Mutating a minibinder against the sigma factor SigS

The surface covered by this 65-residue minibinder lay mainly on helices in the C-terminal part of its target, the RNA polymerase sigma factor SigS from Cytophagales. It combined hydrophobic side chains with lysines and a few polar amides, and the binder met it chiefly through its first two helices. All structures and effects on binding described here were computed from models of the complex, and none was measured.

Target sequence: MSVSKNKGKGLSDEECWQRCCQGDEKAFFYIHERYRVQLFGIAYAMTKKEDVAQDILQEVFVKIHQKSKENYQVQSIKGLLIDMTKKLSLNAISKAKREQEVFAEYKQGQKNVAVNDGAYNIKKKEFFGRLKKVLSPTQLRILNQKQLGYSQKEMAEKNNSKVTTVKTHLRDAKKNIKDIKKEIF

Starting binder sequence: MKITKEEFIDDLKIILKGFLKNPDNLSSEERIFYNILILIFEYFDDIPDGDPELAELFEKLYRKL

Predicted complex (target, then binder):
């Protein structure tokens, strides 16, 4: 069920996208305004440079506009926008700072574990424990790689597996997470 | 798995607020955990339809990771 969350007069993402594919520039503007802030936040968090993040965001929307002209079918326009933003951000990091980002990630793994609020530690431990019960170590690694912006081909290479295996792991992981949430409600 | 949607959202807020108090002290496992929380928020968009506090907390998480 898609619910419009912005000033697009109640149009769902699906309805907006179908109108974009029909050449409706106003519908494209609604998609743009719905997501540009979130996408900028993702790009900035990954690249740490405002000008690079703005360039990435511009490129994402140029590419999405081209896909609408091709009548490209999407399951989730939000998911596509996020995936594209992460991929472009990763490419920007790889060209400019890949060794620094690798060292920063490695050194962060050596930082002290915070031991603070009892409620925080209990809730964090419970939630992470639930994820580990329904997600294999391989699935956790693949989901982490996806969040970092790697393509499925890149994930297959990093895990010494086939792309079809990565696709299966991603679909199973998404299903397992959704099943947990359905049992919550 | 016996919590309501409201309790689940409250738990996420507790977790995110706790992270933001000490964002520099993450183990490798904790970093993977928070990356997966971001993924849940981004791709499994069931969680906070119209909850501006949760959205702000995830934006802050994005900026700190």
């Amino acid at each position: 069920m898609s619910v419009s969350k912005n000033k697009g007069k109640g149009l769902s993402d699906e309805e907006c996208w179908q109108r974009c594919c029909q050449g409706d520039e106003k519908a494209f503007f609604y998609i743009h305004e719905r997501y540009r802030v979130q996408l900028f936040g993702i790009a900035y968090a990954m690249t740490k440079k405002e000008d690079v993040a703005q360039d990435i965001l511009q490129e994402v929307f140029v590419k999405i506009h081209q896909k609408s002209k091709e009548n490209y079918q999407v399951q989730s326009i939000k998911g596509l926008l996020i995936d594209m933003t992460k991929k472009l951000s990763l490419n920007a990091i790889s060209k400019a700072k890949r060794e620094q980002e690798v060292f920063a990630e490695y050194k962060q793994g050596q930082k002290n574990v915070a031991v603070n609020d009892g409620a925080y530690n209990i809730k964090k431990k419970e939630f992470f424990g639930r994820l580990k019960k329904v997600l294999s170590p391989t699935q956790l690694r693949i989901l982490n790689q996806k969040q970092l912006g790697y393509s499925q081909k890149e994930m297959a290479e990093k895990n010494n597996s086939k792309v079809t295996t990565v696709k299966t792991h991603l679909r199973d992981a998404k299903k397992n997470i959704k099943d947990i949430k359905k049992e919550i409600f | 798995m016996k919590i309501t949607k409201e309790e689940f959202i409250d738990d996420l807020k507790i977790i995110l607020k706790g992270f933001l108090k000490n964002p520099d002290n993450l183990s490798s496992e904790e970093r993977i955990f928070y990356n997966i929380l971001i993924l849940i928020f981004e791709y499994f968009d069931d969680i906070p339809d119209g909850d501006p506090e949760l959205a702000e907390l995830f934006e802050k998480l994005y900026r700190k990771l």

In the starting model, the binder's Phe8, Leu12 and Ile15 in helix 1 and Phe33, Leu37 and Ile40 in helix 2 gathered around target Phe127. The binder's Asp11, Glu30 and Asp46 formed salt bridges with the target's Lys123, Lys124 and Lys181, respectively. Each candidate was made from the best design so far, the incumbent, and compared with it.

Where G18Y, S28Y and F33K were made together, the binder's predicted affinity fell sharply. Binder Gly18 had only grazed target Tyr120 and binder Ser28 had lacked a steady partner, but Phe33 had rested against the target's Lys124, Phe127, Phe128 and Leu131. A lysine there would bring positive charge into a mostly hydrophobic patch, beside another lysine. That was a plausible cause, but the candidate could not be placed reliably on the target, and the new tyrosines may also have contributed.

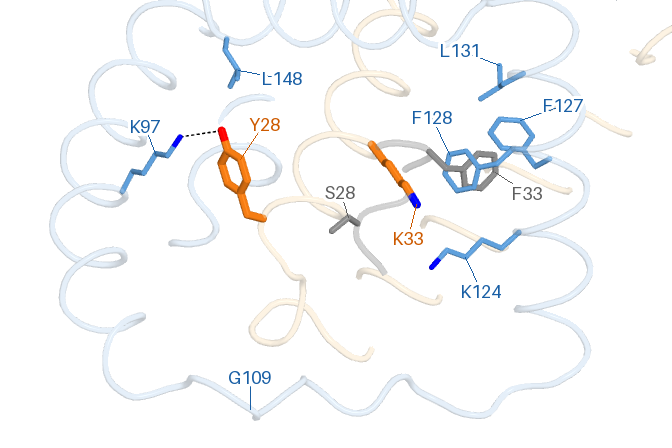
F33K and S28Y, with old side chains in gray, new ones in orange and target residues, including Lys124, Phe127, Phe128 and Leu131, in blue. The close-ups each come from a single predicted structure, whose polar contacts are dashed; the description keeps to bonds found in a majority of the models.

L39G was tried next, and modelled binding held about steady, leaving the starting design as the incumbent. Leu39, in the binder's helix 2, had lain against target Leu143 and Gln147, whereas glycine only brushed Gln147 and the binder shifted. Removing a leucine usually costs hydrophobic contact, so the result suggested that this contact was worth little or that the shift made up for it.

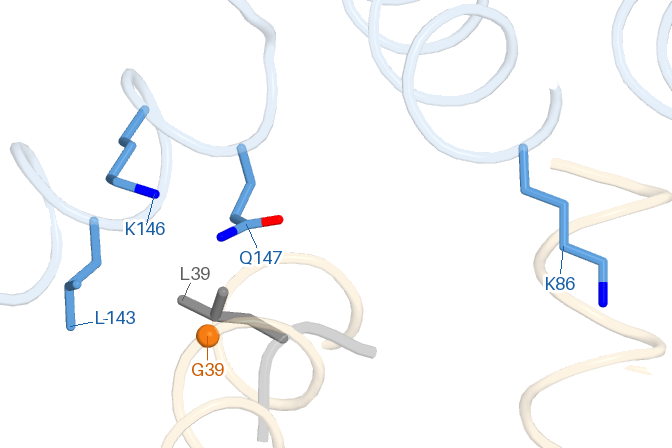
L39G beside target Leu143, Lys146 and Gln147.

N25E on the binder left predicted binding essentially flat and was not kept. This loop asparagine had skimmed target Lys111, Asn112 and Val113, and the glutamate skimmed just the latter two, finding no salt bridge for its new charge. Elsewhere, binder Ile47 gained contact with target Phe185 while binder Glu29 lost its packing against target Phe128, changes that may have offset each other.

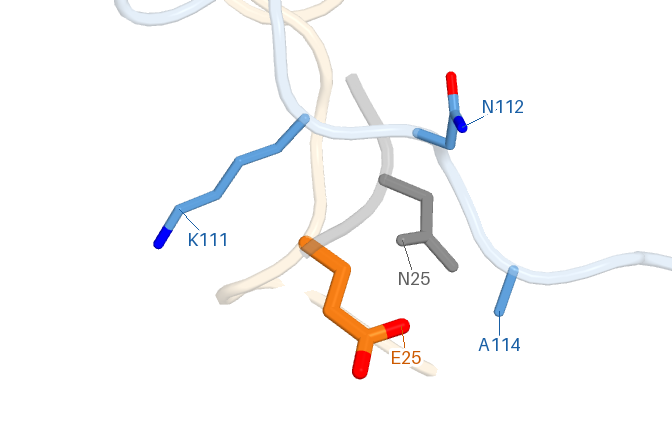
N25E near target Lys111, Asn112 and Ala114.

Against the target, the candidate with K5G, I15R and R31G was predicted to perform far worse than the incumbent. Binder Lys5 had leaned on target Phe185 and binder Ile15 on target Lys123, Lys124 and Phe127, while Arg31 had made no lasting contact. An arginine at position 15 would face like charges, and glycines tend to destabilize helices. With no dependable model of the bound candidate, these explanations could not be separated.

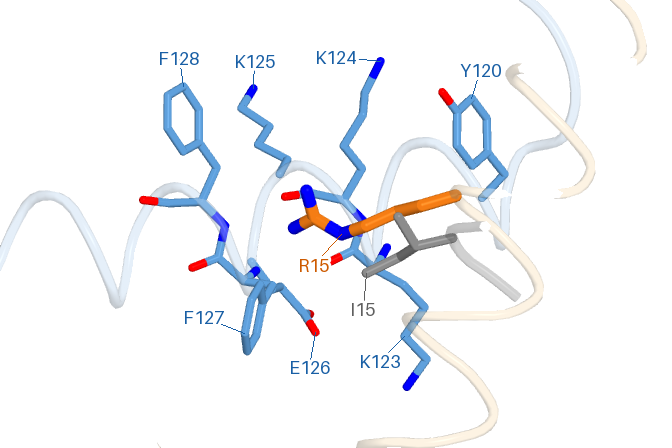
I15R, overlaid on the earlier design's pose, among target residues including Lys123, Lys124 and Phe127.

With K21R, the binder's computed affinity was roughly preserved, and the incumbent stayed. Arginine formed the same salt bridge from helix 1 to target Asp117 that lysine had, so either positive side chain seemed to serve. The binder moved and its Leu12 lost contact with target Phe127, at no evident net cost.

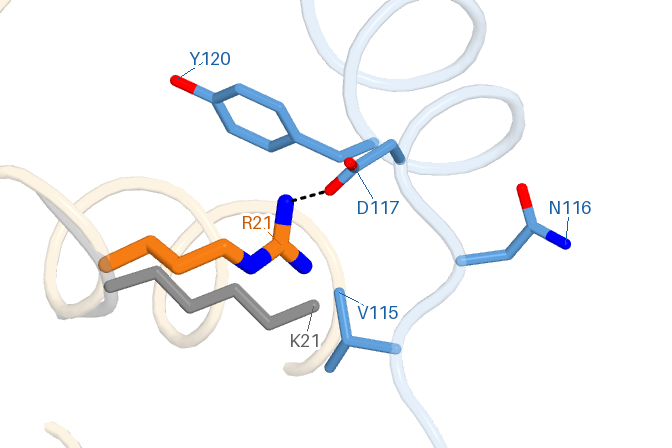
K21R near target Asn116, Asp117 and Tyr120, with the old binder overlaid on the new pose.

When I40V was tried, modelled binding rose, and this candidate became the incumbent. Valine is one carbon smaller than isoleucine, yet from helix 2 it still reached target Phe127 and Ile177. The binder settled differently, bringing its Ile47 against target Phe185 and taking its Leu12 off target Phe127. The smaller side chain may have allowed a better fit, but both contact changes had also appeared separately in neutral candidates and did not clearly explain the gain.

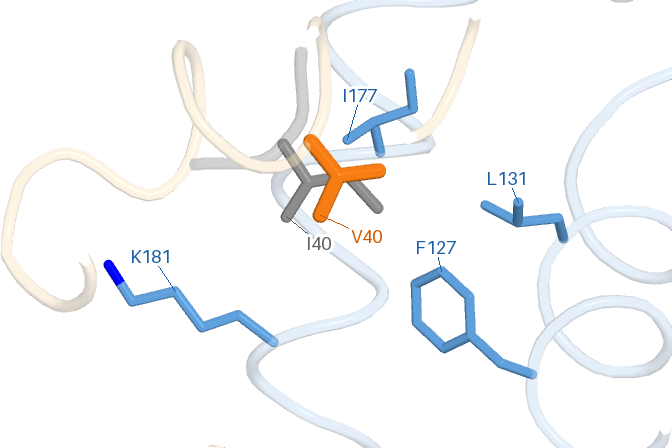
I40V with target Phe127, Leu131, Ile177 and Lys181.

V40H, Y62T and R63V on the binder sent predicted binding far below that of the new incumbent. His40 retained target Ile177 but lost Phe127. In helix 4, Tyr62 had been touching target Met46 and Leu90, and Arg63 target Lys48, and neither replacement held a steady contact. As the binder shifted, its Ile36 and Leu37 came away from target Leu140 and Phe127, although its Phe19 and Glu30 picked up Tyr120. A polar ring at a hydrophobic position and the loss of the helix 4 contacts were both credible causes.

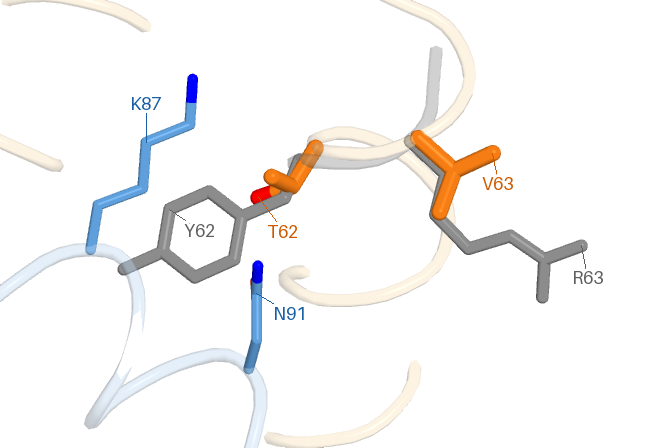
Y62T and R63V near target Lys87 and Asn91, with the old binder overlaid on the new pose.

The I3L candidate performed on par with the incumbent in the prediction and was set aside. In the binder's N-terminal loop, both residues lay against target Ile184 and made a backbone-to-backbone hydrogen bond with it. Such a bond needs no particular side chain, and the two isomers offer similar hydrophobic bulk, which probably explained the tie. A new contact between binder Tyr62 and target Lys86 brought no clear benefit.

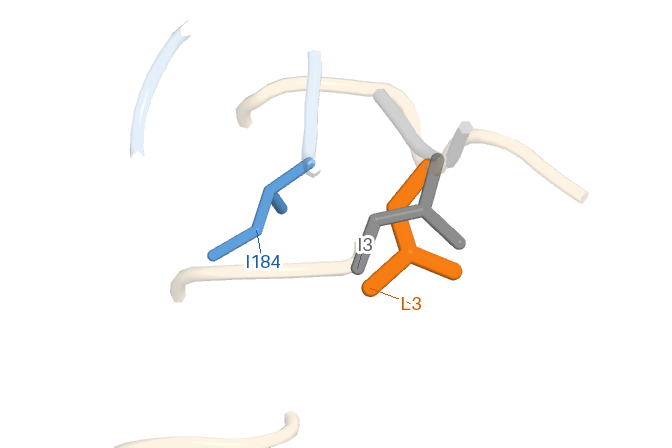
I3L beside target Ile184, with the old binder overlaid on the new pose.

Where I15A, F33T and L39F were combined, expected affinity dropped steeply, and no trustworthy bound arrangement emerged. Binder Ile15 and Phe33 had both covered target Lys124 and Phe127, so shrinking them together may have stripped too much from the central patch. Phenylalanine at position 39 could also have crowded target Leu143 and Gln147, where leucine had fitted. No single mutation could be blamed.

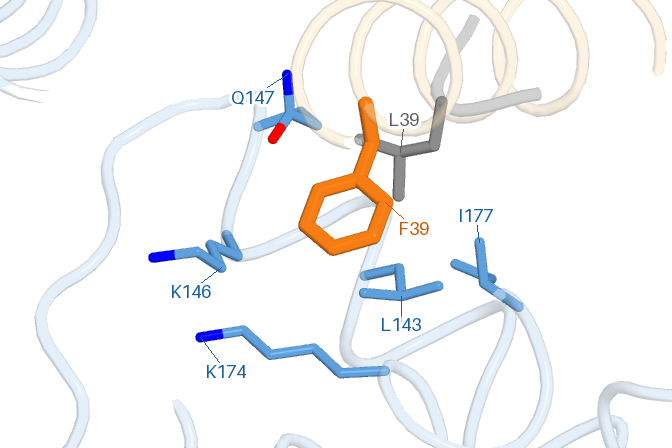
L39F among target residues including Leu143, Lys146 and Gln147.

E30Q was tried alone, and modelled binding fell a long way. Glu30, in the binder's helix 2, had formed a salt bridge with target Lys124, and the glutamine candidate had no convincing position on the target. Because glutamine keeps nearly the same shape while removing the charge, this comparison pointed to the negative charge itself as important.

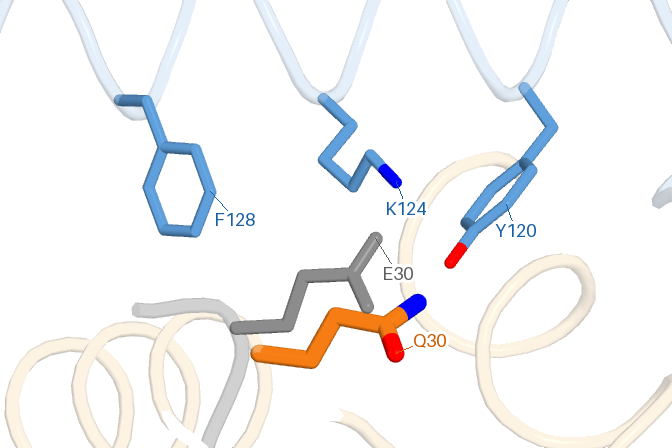
E30Q, overlaid on the earlier design's pose, with target Tyr120, Lys124 and Phe128.

F33Q, L39G and Y43I on the binder raised predicted binding greatly, and all three joined I40V in a new incumbent. Gln33 stayed against target Lys124 and Phe128 but gave up Phe127 and Leu131, and Gly39 again lost Leu143 and only grazed Gln147. Further along helix 2, Ile43 kept the tyrosine's contacts with target Lys174 and Ile177 and added Lys178. The binder repositioned, so that its Met1 lay against target Arg130 and made a backbone hydrogen bond to Glu183, and its Ile9 reached target Phe185. Losses included the hydrogen bond from binder Ile3 to target Ile184 and the contact of binder Ile14 with target Tyr120.

Smaller side chains along helix 2 may have let the whole binder seat better. L39G had been neutral alone in the starting design, but the credit here could not be divided. The result did show that position 33 need not be aromatic, so losing the ring was an incomplete explanation for the earlier candidates carrying lysine or threonine there.

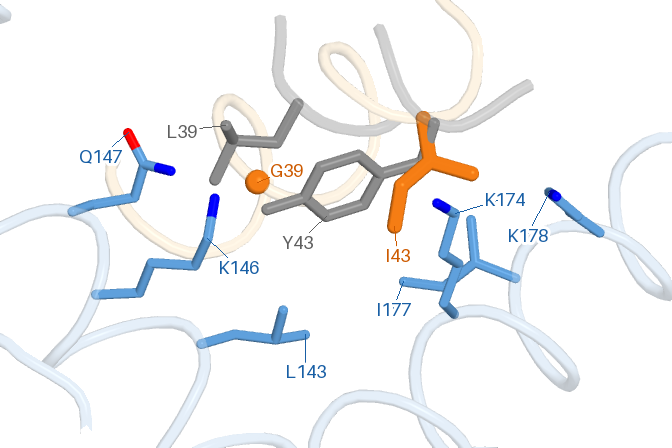
Y43I and L39G with target Leu143, Gln147, Lys174, Ile177 and Lys178.

Against the target, the I47V candidate was predicted to do better than the incumbent, and it took that place. Valine in the binder's helix 3 touched target Lys181 and Phe185, just as isoleucine had. The shorter side chain may have fitted more comfortably, but the unchanged contacts did not reveal the reason.

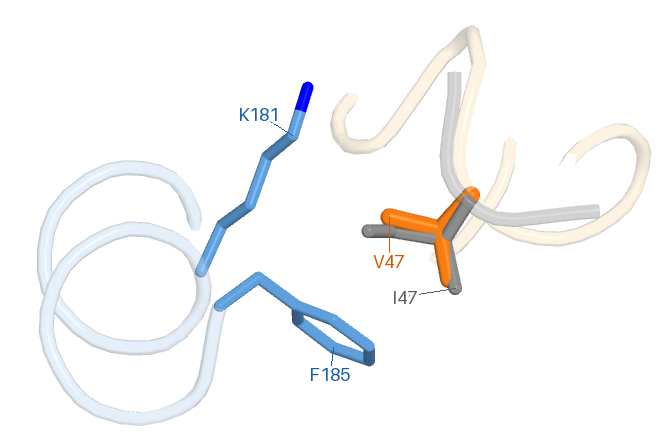
I47V beside target Lys181 and Phe185, with the old binder overlaid on the new pose.

With E42Y, the binder's computed affinity declined sharply. Glu42 in helix 2 had made a salt bridge with target Lys146 and a hydrogen bond to Gln147, whereas tyrosine found no steady partner. The binder shifted, and although its Ile3 regained the backbone bond to target Ile184, its Met1 lost packing against target Arg130, Val134 and Ile180. The carboxylate therefore seemed to help hold an orientation on which distant contacts depended.

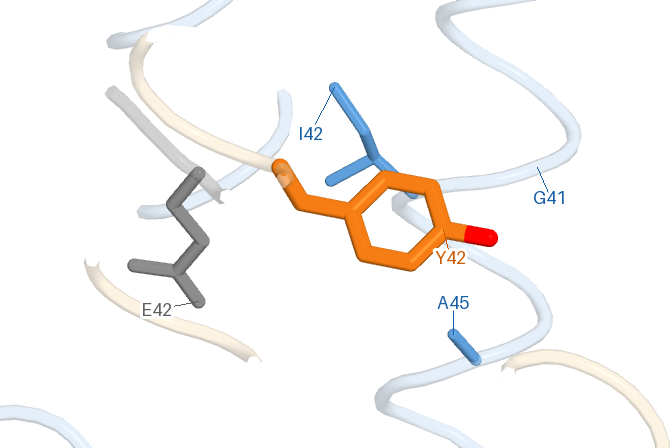
E42Y with target Gly41, Ile42 and Ala45, and the old binder overlaid on the new pose.

When K2R was tried, modelled binding dropped, and lysine was retained. In the binder's N-terminal loop, Lys2 had lightly touched target Arg130 and Glu183, while arginine brushed only Glu183. The binder also moved, but such faint contacts gave no clear account of the decline.

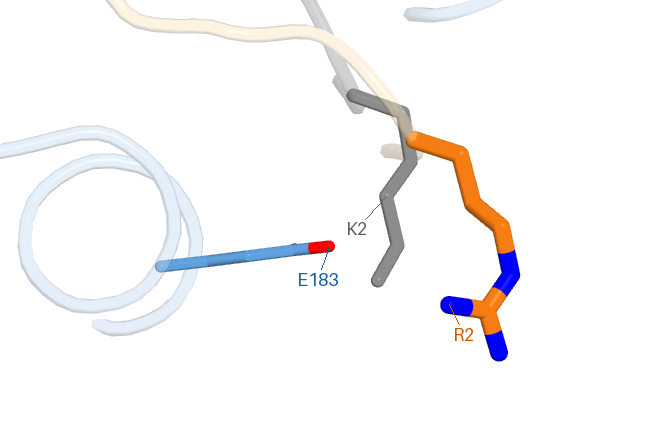
K2R near target Glu183.

I14V, L26E and S27D on the binder put predicted binding far below the incumbent's. In helix 1, Val14 kept contact with target Lys123 and added Ala119. Loop positions 26 and 27 had lacked steady partners, and afterwards only Glu26 grazed the target, at Gln100. Elsewhere, binder Val40 gained target Leu131, but the binder's Met1, Ile3 and Leu37 lost Val134, Arg130 and Phe128, respectively. Those losses, or adjacent negative charges unsettling the loop, might have been responsible, since contacts at the mutated sites explained little.

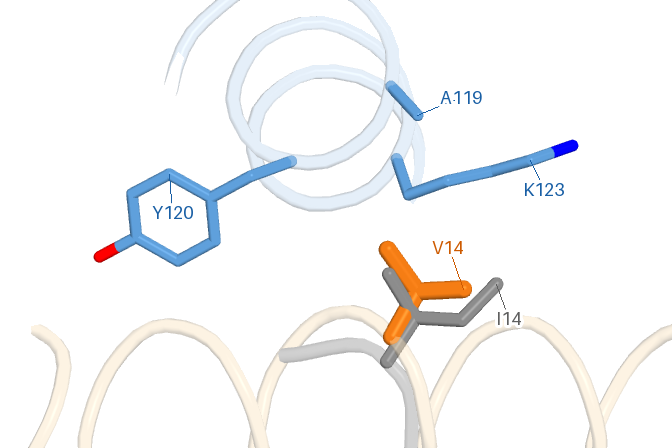
I14V with target Ala119, Tyr120 and Lys123.

The D46P candidate performed worse than the incumbent in the prediction. Asp46 in the binder's helix 3 had paired with target Lys181, whereas proline made no stable contact. The binder shifted, and its neighbouring Val47 came away from target Lys181 and Phe185. Proline both removes the charge and restricts the backbone, and either effect could have loosened this end of the interface.

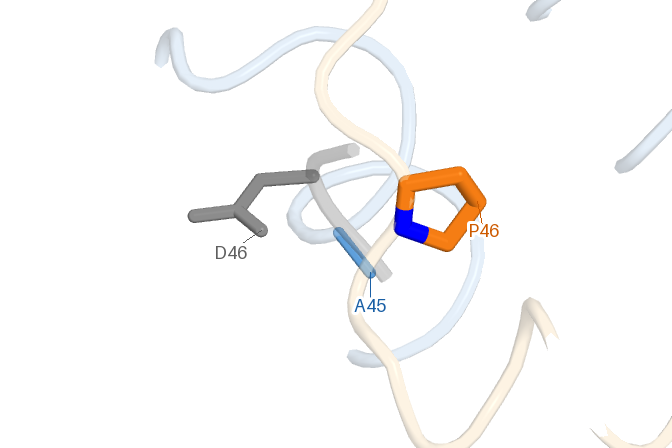
D46P with target Ala45, and the old binder overlaid on the new pose.

The best design overall carried F33Q, L39G, I40V, Y43I and I47V. It was predicted to bind far better than the starting design, and its interface was modelled with confidence.

Final binder sequence: MKITKEEFIDDLKIILKGFLKNPDNLSSEERIQYNILIGVFEIFDDVPDGDPELAELFEKLYRKL

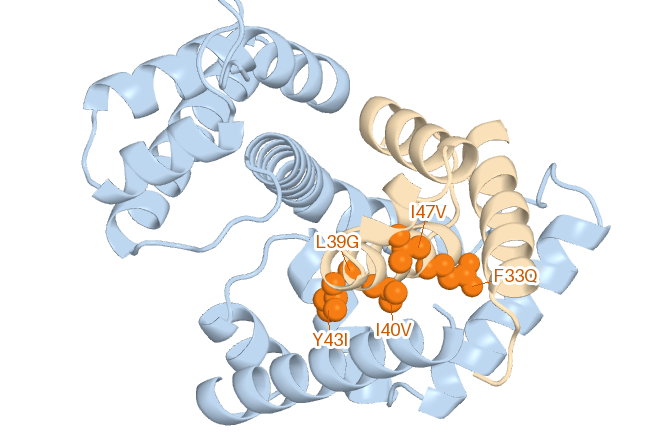
The whole final complex, with the target in pale blue, the binder in pale orange and side chains that differ from the start as orange spheres.

Taken together, the predictions favored a binder that covered the target's hydrophobic surface with nonpolar side chains. Binder Phe8, Leu12, Ile15 and Leu37 surrounded target Phe127, binder Val40, Ile43 and Phe44 met target Ile177, and binder Ile9, Phe44 and Val47 lay against target Phe185, while binder Met1 reached target Leu131, Val134 and Ile180. They also favored acidic side chains facing the target's lysines, most clearly binder Glu30 opposite Lys124, along with Glu42 opposite Lys146 and Asp46 opposite Lys181.

Modest size was often preferred, with valine ahead of isoleucine at binder positions 40 and 47, and Gln33, Gly39 and Ile43 favored as a set. The predictions argued against giving up the acids at 30, 42 and 46, and against arginine at 2. With less certainty, because these mutations came in groups, they also disfavored arginine or alanine at 15, lysine or threonine at 33, histidine at 40 and added acids at 26 and 27.